The target is a prophage protein, possibly a single domain of it.

Target sequence: MQIKVNNVQLVASPSEFRVTLLDLDDADSSVRTSDGRLNRDRVRVIRQIEIGWSALTTVQIKQILDAMEDVFFDFTFPDPKAGGYITRKMYVGDRPSPVAFERNGVLWWKDLKFTLTEQ

Starting nanobody, numbered sequentially along the chain: EVQLVESGGGLVQPGRSLTLSCAASGFIYNLIIMGWYRQAPGKQRELVAAIRSRRTHYADSVKGRFTISRDNAKNSIYLQMNSLRPEDTALYYCARFDSTPFGVRIVWGQGTQVTVSS

Predicted starting complex, target first:
């Protein structure tokens, strides 16, 4: 799986990856016309992505967090509707709360998870 | 629960400047994405600028002319619009972005009209 942020492959492959397709209405045009048929022509399909890693080193998690620091970023991912890899402008909705643990004097981070939403 | 109120719109001549303000009734954090959208008649609402923490994003059509800023002490964001053009004429909306695994939520203000005309 070749996940890219701003055309740079992520340092670690995710252990969890889920694509959800959401139908969004054009809020202004949809309300004004009050027409279900026109809503269908104006519905925008966006992706919401859950992506996660079971365990990361400090170097890896920093690189992933830094990669997604921009307000909006280009995200390249395999999309079930497109039948292949696509790139969409995405943002992080909620900031993650990864859990630190230490093994053999080495600091690790588990359960890093993002919800990404198409702009 | 969070309400957004825009102000500062008006009628201006091309080449002039305006500053839009957006006050939030609820608490905002540096980690919340806030932004400005605009909608001209007959067009789709489009992103103009967004800010999270110290990071900013601008639409290509406004880069170098518009500046977004945030004052967390006043629960406010601002849009400084310089070198205004007639194509900047639109209803400008403040927005707060929320995204959860259960859906997308954007909190909108009521909008403030900006009209750029000679």
């Amino acid at each position: 799986m070749q996940i890219k942020v701003n055309n740079v492959q992520l340092v670690a492959s995710p252990s969890e990856f889920r694509v959800t397709l959401l139908d969004l209405d054009d809020a202004d045009s949809s309300v004004r016309t009050s027409d279900g048929r026109l809503n269908r022509d104006r519905v925008r399909v966006i992706r919401q992505i859950e992506i996660g890693w079971s365990a990361l080193t400090t170097v890896q998690i920093k690189q992933i967090l830094d990669a997604m620091e921009d307000v909006f970023f280009d995200f390249t991912f395999p999309d079930p509707k497109a039948g292949g890899y696509i790139t969409r402008k995405m943002y992080v909705g909620d900031r993650p709360s990864p859990v630190a643990f230490e093994r053999n004097g080495v600091l690790w981070w588990k359960d890093l998870k993002f919800t990404l939403t198409e702009q | 629960e969070v309400q957004l109120v825009e102000s500062g719109g008006g009628l201006v001549q091309p080449g002039r400047s305006l500053t839009l303000s957006c006050a939030a009734s609820g608490f905002i954090y540096n980690l919340i994405i806030m932004g400005w959208y605009r909608q001209a008649p007959g067009k789709q609402r489009e992103l103009v600028a967004a800010i999270r923490s110290r990071r900013t994003h601008y639409a290509d059509s406004v880069k170098g002319r518009f500046t977004i800023s945030r004052d967390n002490a006043k629960n406010s964001i601002y849009l400084q619009m310089n070198s205004l053009r007639p194509e900047d004429t639109a209803l400008y909306y403040c927005a707060r972005f929320d995204s959860t695994p259960f859906g997308v939520r954007i909190v909108w203000g009521q909008g403030t009209q900006v009209t750029v005309s000679s």

Every structure and binding outcome here comes from computation, and none from experiment.

The first round pairs Ile33→Trp in the binder's CDR1 with Phe97→Met in CDR3. Ile33 rests against target Val71 and Tyr91, and Phe97 against target Phe72 and Tyr91. With both swaps, the binder likely ranks below the parent sequence, meaning the best design so far. The variant has no reliable modelled placement on the target. Tryptophan may crowd this hydrophobic patch, or methionine may be a poor substitute for a flat ring. Neither swap is kept.

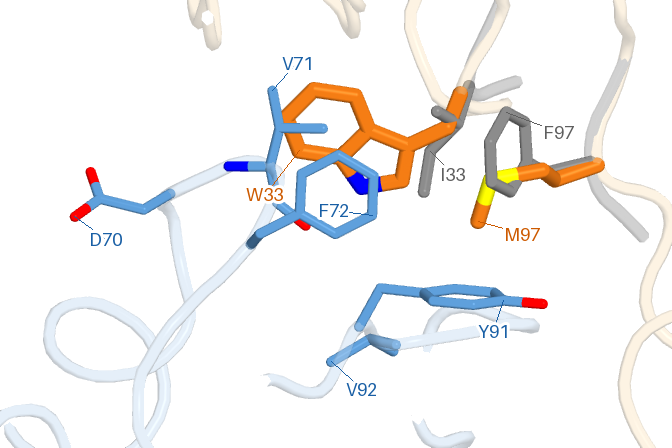
Ile33→Trp and Phe97→Met laid onto the parent's pose near target Val71, Phe72 and Tyr91, with old side chains gray, new ones orange and target residues blue. The close-ups each come from a single predicted structure, whose polar contacts are dashed; the description keeps to bonds found in a majority of the models.

Round two tries Ala50→Thr in CDR2, where alanine's methyl group meets the ring of target Phe72. For this variant, predicted affinity declines, and the parent stays. The new contacts are uncertain, but threonine's branch and hydroxyl may fit poorly so close to the ring.

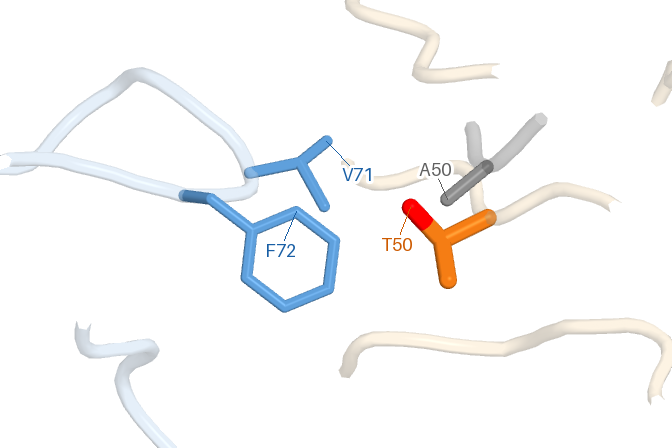
Ala50→Thr beside target Val71 and Phe72.

Round three makes Ala50→Val at the same contact with target Phe72. The swap is predicted to destabilize the complex and is dropped. No dependable pose emerges. Valine has roughly threonine's shape without the hydroxyl, so size or branching seems a likelier problem than polarity alone.

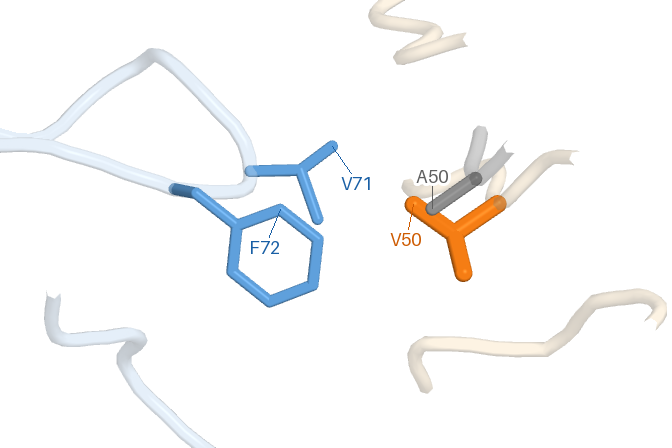
Ala50→Val beside target Val71 and Phe72.

Round four combines Ile33→Val with Phe97→Trp, changing the residues that together cover target Val71, Phe72 and Tyr91. If these swaps are introduced, binding is expected to weaken, so the parent stands. The bound arrangement is unresolved. Valine could leave a gap and tryptophan could clash, but their effects cannot be separated.

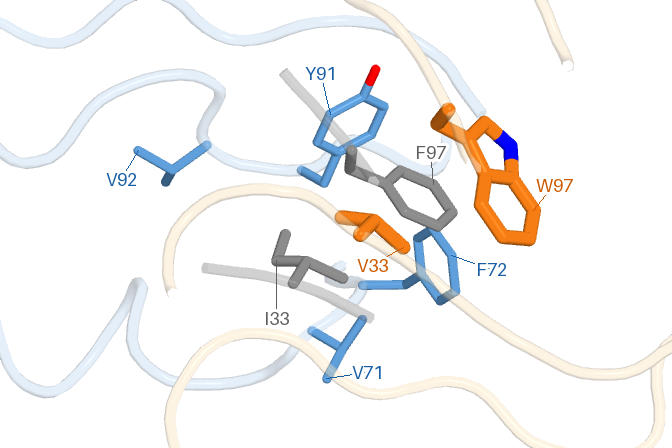
Ile33→Val and Phe97→Trp near target Val71, Phe72 and Tyr91.

In round five, Ser99→Ala removes a CDR3 hydroxyl that hydrogen-bonds to target Gln48 and Thr117. The complex is predicted to form about as readily as before, and the parent keeps serine. Ala99 only grazes target Gly93. The lost hydrogen bonds may bring little net benefit, since the same polar groups can bond to water instead.

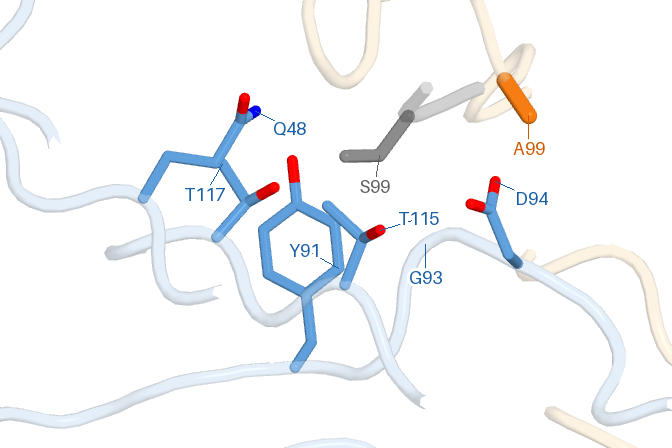
Ser99→Ala among target Gln48, Gly93 and Thr117.

Round six brings Arg55→Tyr to CDR2. The arginine lies against target Glu69 and forms salt bridges with both Glu69 and Asp70. With tyrosine, the binder likely ranks below the parent sequence, and Arg55 stays. The variant cannot be positioned with confidence, but a neutral ring would give up the charge pairing with this acidic loop.

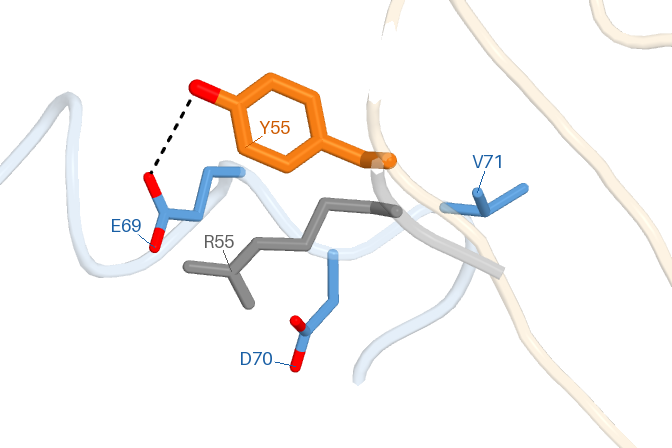
Arg55→Tyr beside target Glu69, Asp70 and Val71.

Round seven makes Leu31→Val in CDR1, where leucine leans on target Arg95. Predicted affinity holds steady, and the swap is not carried forward. The shorter valine hardly reaches Arg95, suggesting that leucine's contact contributes little.

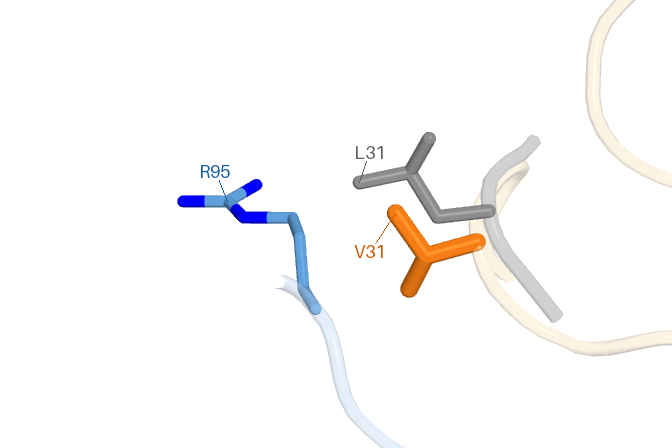
Leu31→Val beside target Arg95.

Round eight tests Ile33→Leu alone, at the contact with target Val71 and Tyr91. The computed outcome is a less stable complex, so isoleucine remains. There is no trustworthy pose to inspect. Because the two residues are isomers, the result suggests that this patch is sensitive to where the side chain branches.

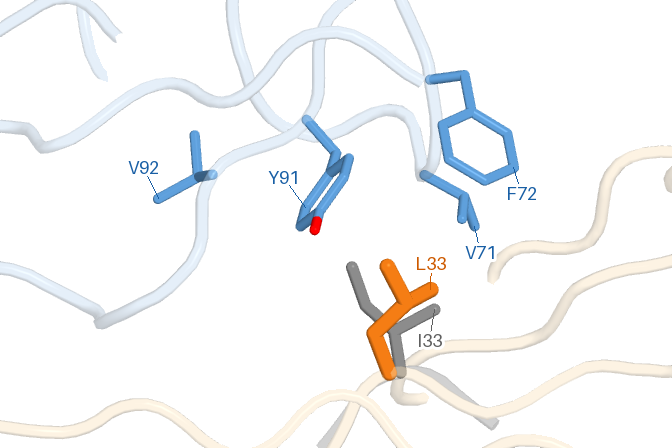
Ile33→Leu laid onto the parent's pose near target Val71 and Tyr91.

Round nine uses Ser99→Leu to replace the serine bonded to target Gln48 and Thr117. If leucine is introduced, binding is expected to weaken, and the parent is retained. Leucine's contacts are undetermined. Alanine also lacks the hydroxyl and is tolerated, so the added bulk is the more plausible cause.

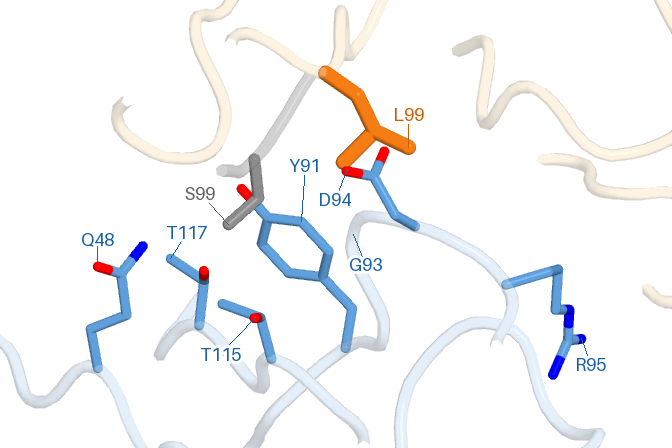
Ser99→Leu laid onto the parent's pose among target Gln48, Tyr91, Gly93 and Thr117.

Round ten joins Ala50→Arg with Val104→Thr. Ala50 touches target Phe72, while Val104 in CDR3 sits against target Ile46 and Thr117. After these swaps, the complex is predicted to form less readily, and both are discarded. No clear binding geometry results. A long, charged residue at position 50 would fit the earlier signs of crowding, although the more polar Thr104 may also contribute.

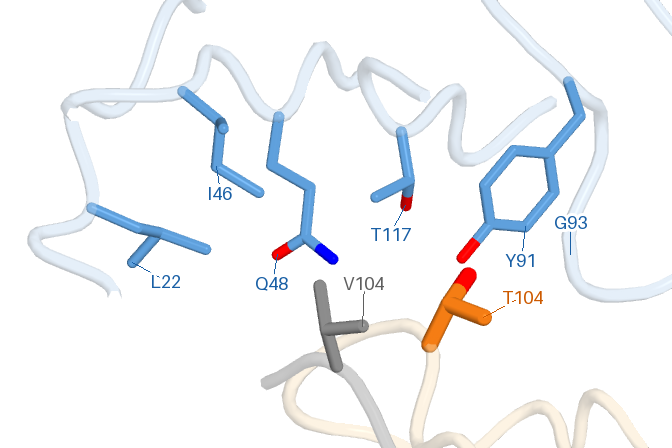
Val104→Thr laid onto the parent's pose near target Ile46, Gln48 and Thr117.

Round eleven makes Ala50→Asp, again opposite target Phe72. With aspartate, the binder likely ranks below the parent sequence, which keeps alanine. The placement is uncertain here too. Aspartate is larger, and stripping water from its charge beside an aromatic ring is probably costly.

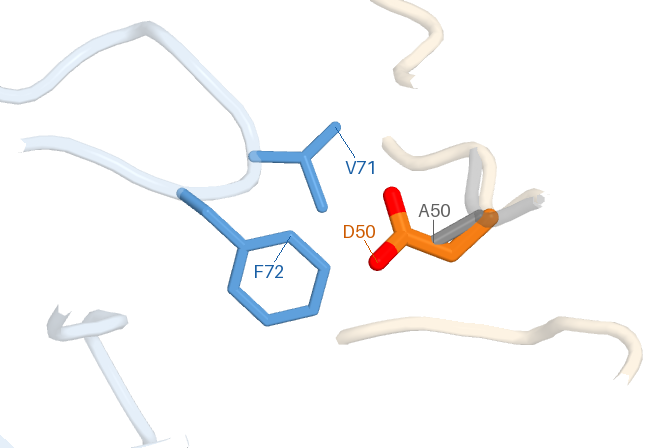
Ala50→Asp laid onto the parent's pose beside target Val71 and Phe72.

Round twelve tries Gly103→Ser in CDR3, where glycine just brushes target Gln48. For this variant, predicted affinity improves, and it becomes the parent sequence. Ser103 itself makes only light contact with target Leu22 and Gln48. Its neighbour Phe102, however, now lies against target Thr20 and hydrogen-bonds through its backbone to Gln48, while binder Arg52 loses a hydrogen bond to the backbone of target Val92. Serine is less flexible than glycine and may favor a loop shape that fits the target's strands.

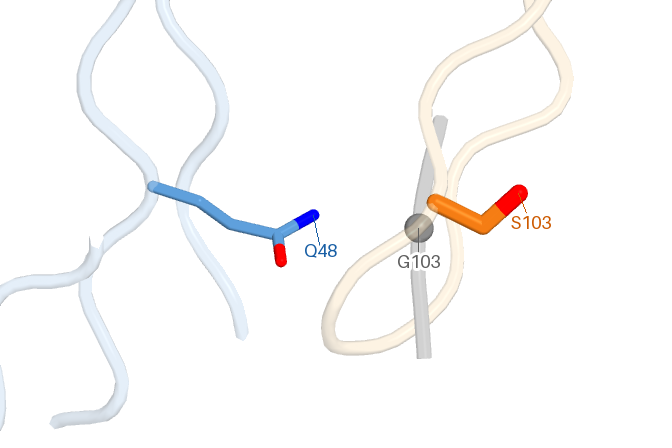
Gly103→Ser beside target Gln48.

Round thirteen combines Arg55→Gly and Phe97→Val. Arg55 makes packing contacts and salt bridges with target Glu69 and Asp70, and Phe97 touches target Phe72 and Tyr91. The pair is predicted to destabilize the complex severely and is rejected. Gly55 only skims the acidic loop, and Val97 reaches Tyr91 but not Phe72. Binder Leu31, Ala50 and Ser99 also lose their packing against target Arg95, Phe72 and Tyr91, respectively.

Binder Arg54 gains a salt bridge to target Asp66 and contact with Glu69, and binder Pro101 meets target Thr115. These gains apparently cannot repay the lost charge pairing and packing, though neither swap can be blamed alone.

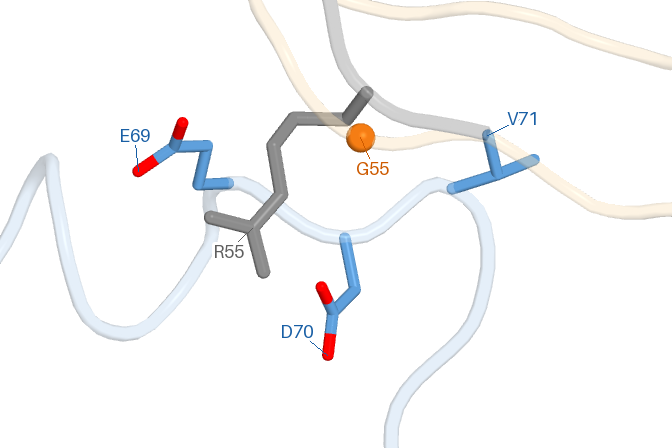
Arg55→Gly beside target Glu69, Asp70 and Val71.

Round fourteen makes Leu31→Tyr, replacing the leucine against target Arg95. If tyrosine is introduced, binding is expected to improve, and Tyr31 joins Ser103 in the parent sequence. The partner is still Arg95, so the contacts alone do not explain the gain. An aromatic ring may offer arginine a broader surface, possibly with a cation–π attraction that neither leucine nor valine can supply.

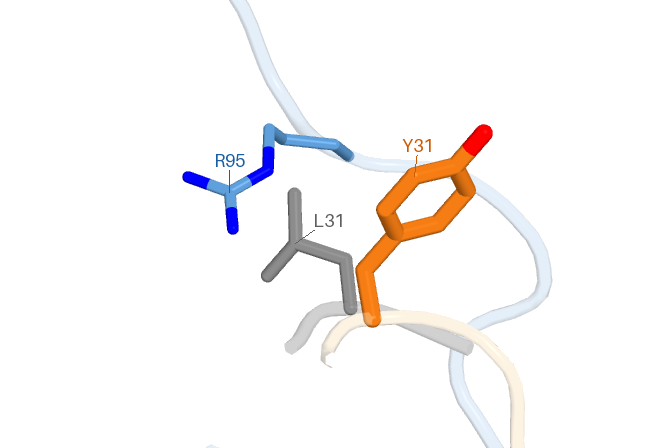
Leu31→Tyr beside target Arg95.

Round fifteen tests Arg52→Tyr in CDR2. In the current parent, Arg52 rests on target Val92 and once again hydrogen-bonds to its backbone. With this swap, the complex is predicted to form far less readily, so arginine stays. Tyr52 contacts target Val71 instead. The rigid ring probably cannot reproduce the way a long, flexible arginine reaches the strand backbone.

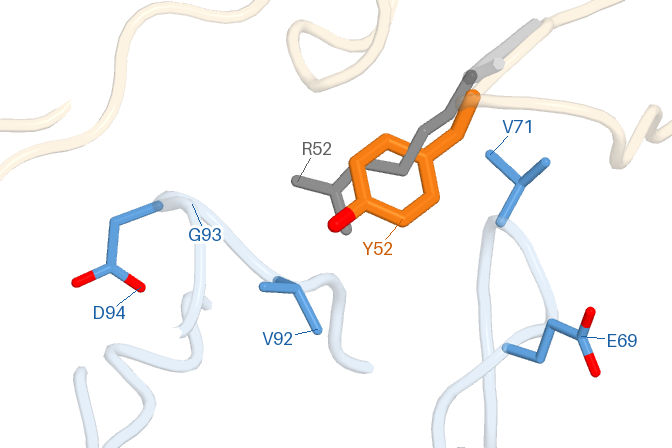
Arg52→Tyr near target Val71, Val92 and Asp94.

Round sixteen makes Arg52→Trp at the same contact with target Val92. With tryptophan, the binder likely ranks far below the parent sequence, which is unchanged. No convincing bound structure is obtained. Taken with tyrosine, this suggests that aromatic bulk is no replacement for arginine's reach, charge and hydrogen bonding here.

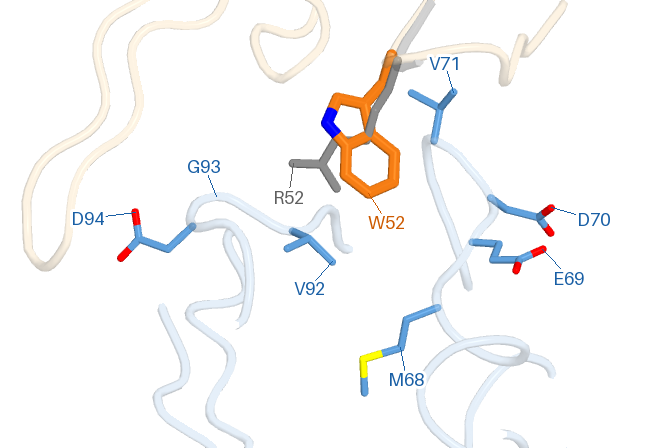
Arg52→Trp near target Glu69, Val71, Val92 and Asp94.

Round seventeen pairs Asn30→Asp in CDR1 with Val104→Ala. Asn30 has no consistent contact with the target, while Val104 sits against target Ile46 and Thr117. For this variant, predicted affinity improves, and both swaps are kept. Asp30 lightly touches target Arg95, and Ala104 makes only glancing contact with target Leu22, Leu24, Ile46, Gln48 and Thr117. Binder Tyr31 now also meets target Asp94, and the backbone of binder Ser103 hydrogen-bonds to target Gln48. Aspartate may attract Arg95, and alanine may let CDR3 settle closer, but neither swap is tested alone.

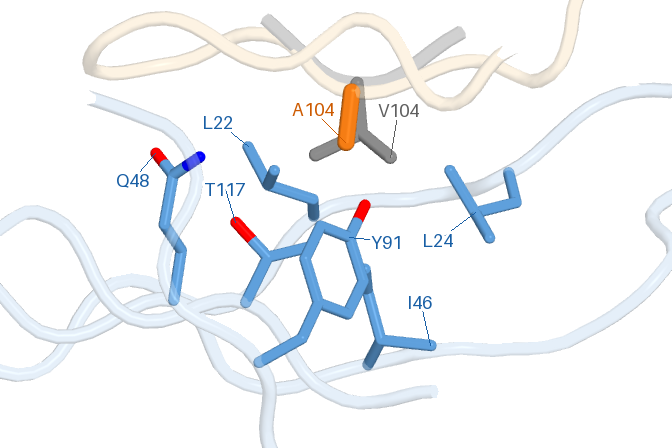
Val104→Ala among target Leu22, Leu24, Ile46, Gln48 and Thr117.

The best design overall carries Asn30→Asp, Leu31→Tyr, Gly103→Ser and Val104→Ala. It is predicted to bind far better than the starting nanobody, with moderate confidence in its modelled interface.

Final sequence: EVQLVESGGGLVQPGRSLTLSCAASGFIYDYIIMGWYRQAPGKQRELVAAIRSRRTHYADSVKGRFTISRDNAKNSIYLQMNSLRPEDTALYYCARFDSTPFSARIVWGQGTQVTVSS

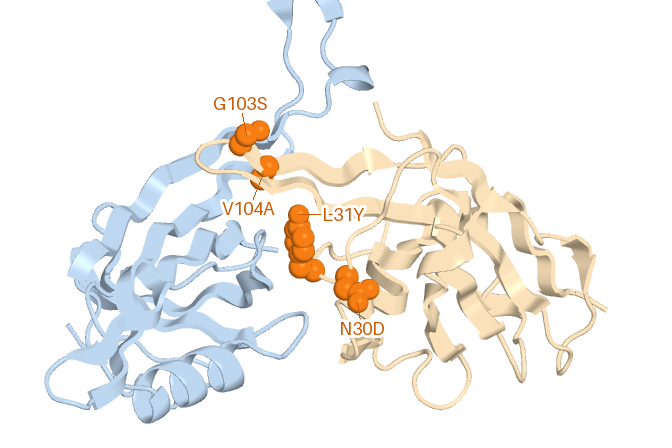
The whole final complex, with the target pale blue, the binder pale orange and the side chains that differ from the start as orange spheres.

The predictions favor a binder that closely fits the hydrophobic patch of target Val71, Phe72 and Tyr91. That means isoleucine at 33, where even leucine fares worse, and a small alanine at 50, with branched or charged replacements best avoided. Binder Phe97 appears worth keeping, though it is only changed alongside other residues. Binder Leu47 and His57 also cover this patch but are untested.

Around the patch, the predictions favor arginine over aromatic replacements at binder position 52, against target Val92, and at 55, against acidic Glu69 and Asp70. A ring is welcome at binder position 31, where tyrosine meets target Asp94 and Arg95.

Along the target's strands, the shape of CDR3 seems to matter most. The backbones of binder Thr100, Phe102 and Ser103 hydrogen-bond to target Gln48, while binder Pro101 and Phe102 rest on target Glu50 and Thr20, respectively. The predictions favor serine over glycine at 103, alanine at 104 together with aspartate at 30, and a small residue at 99, where serine or alanine serves and leucine is best avoided.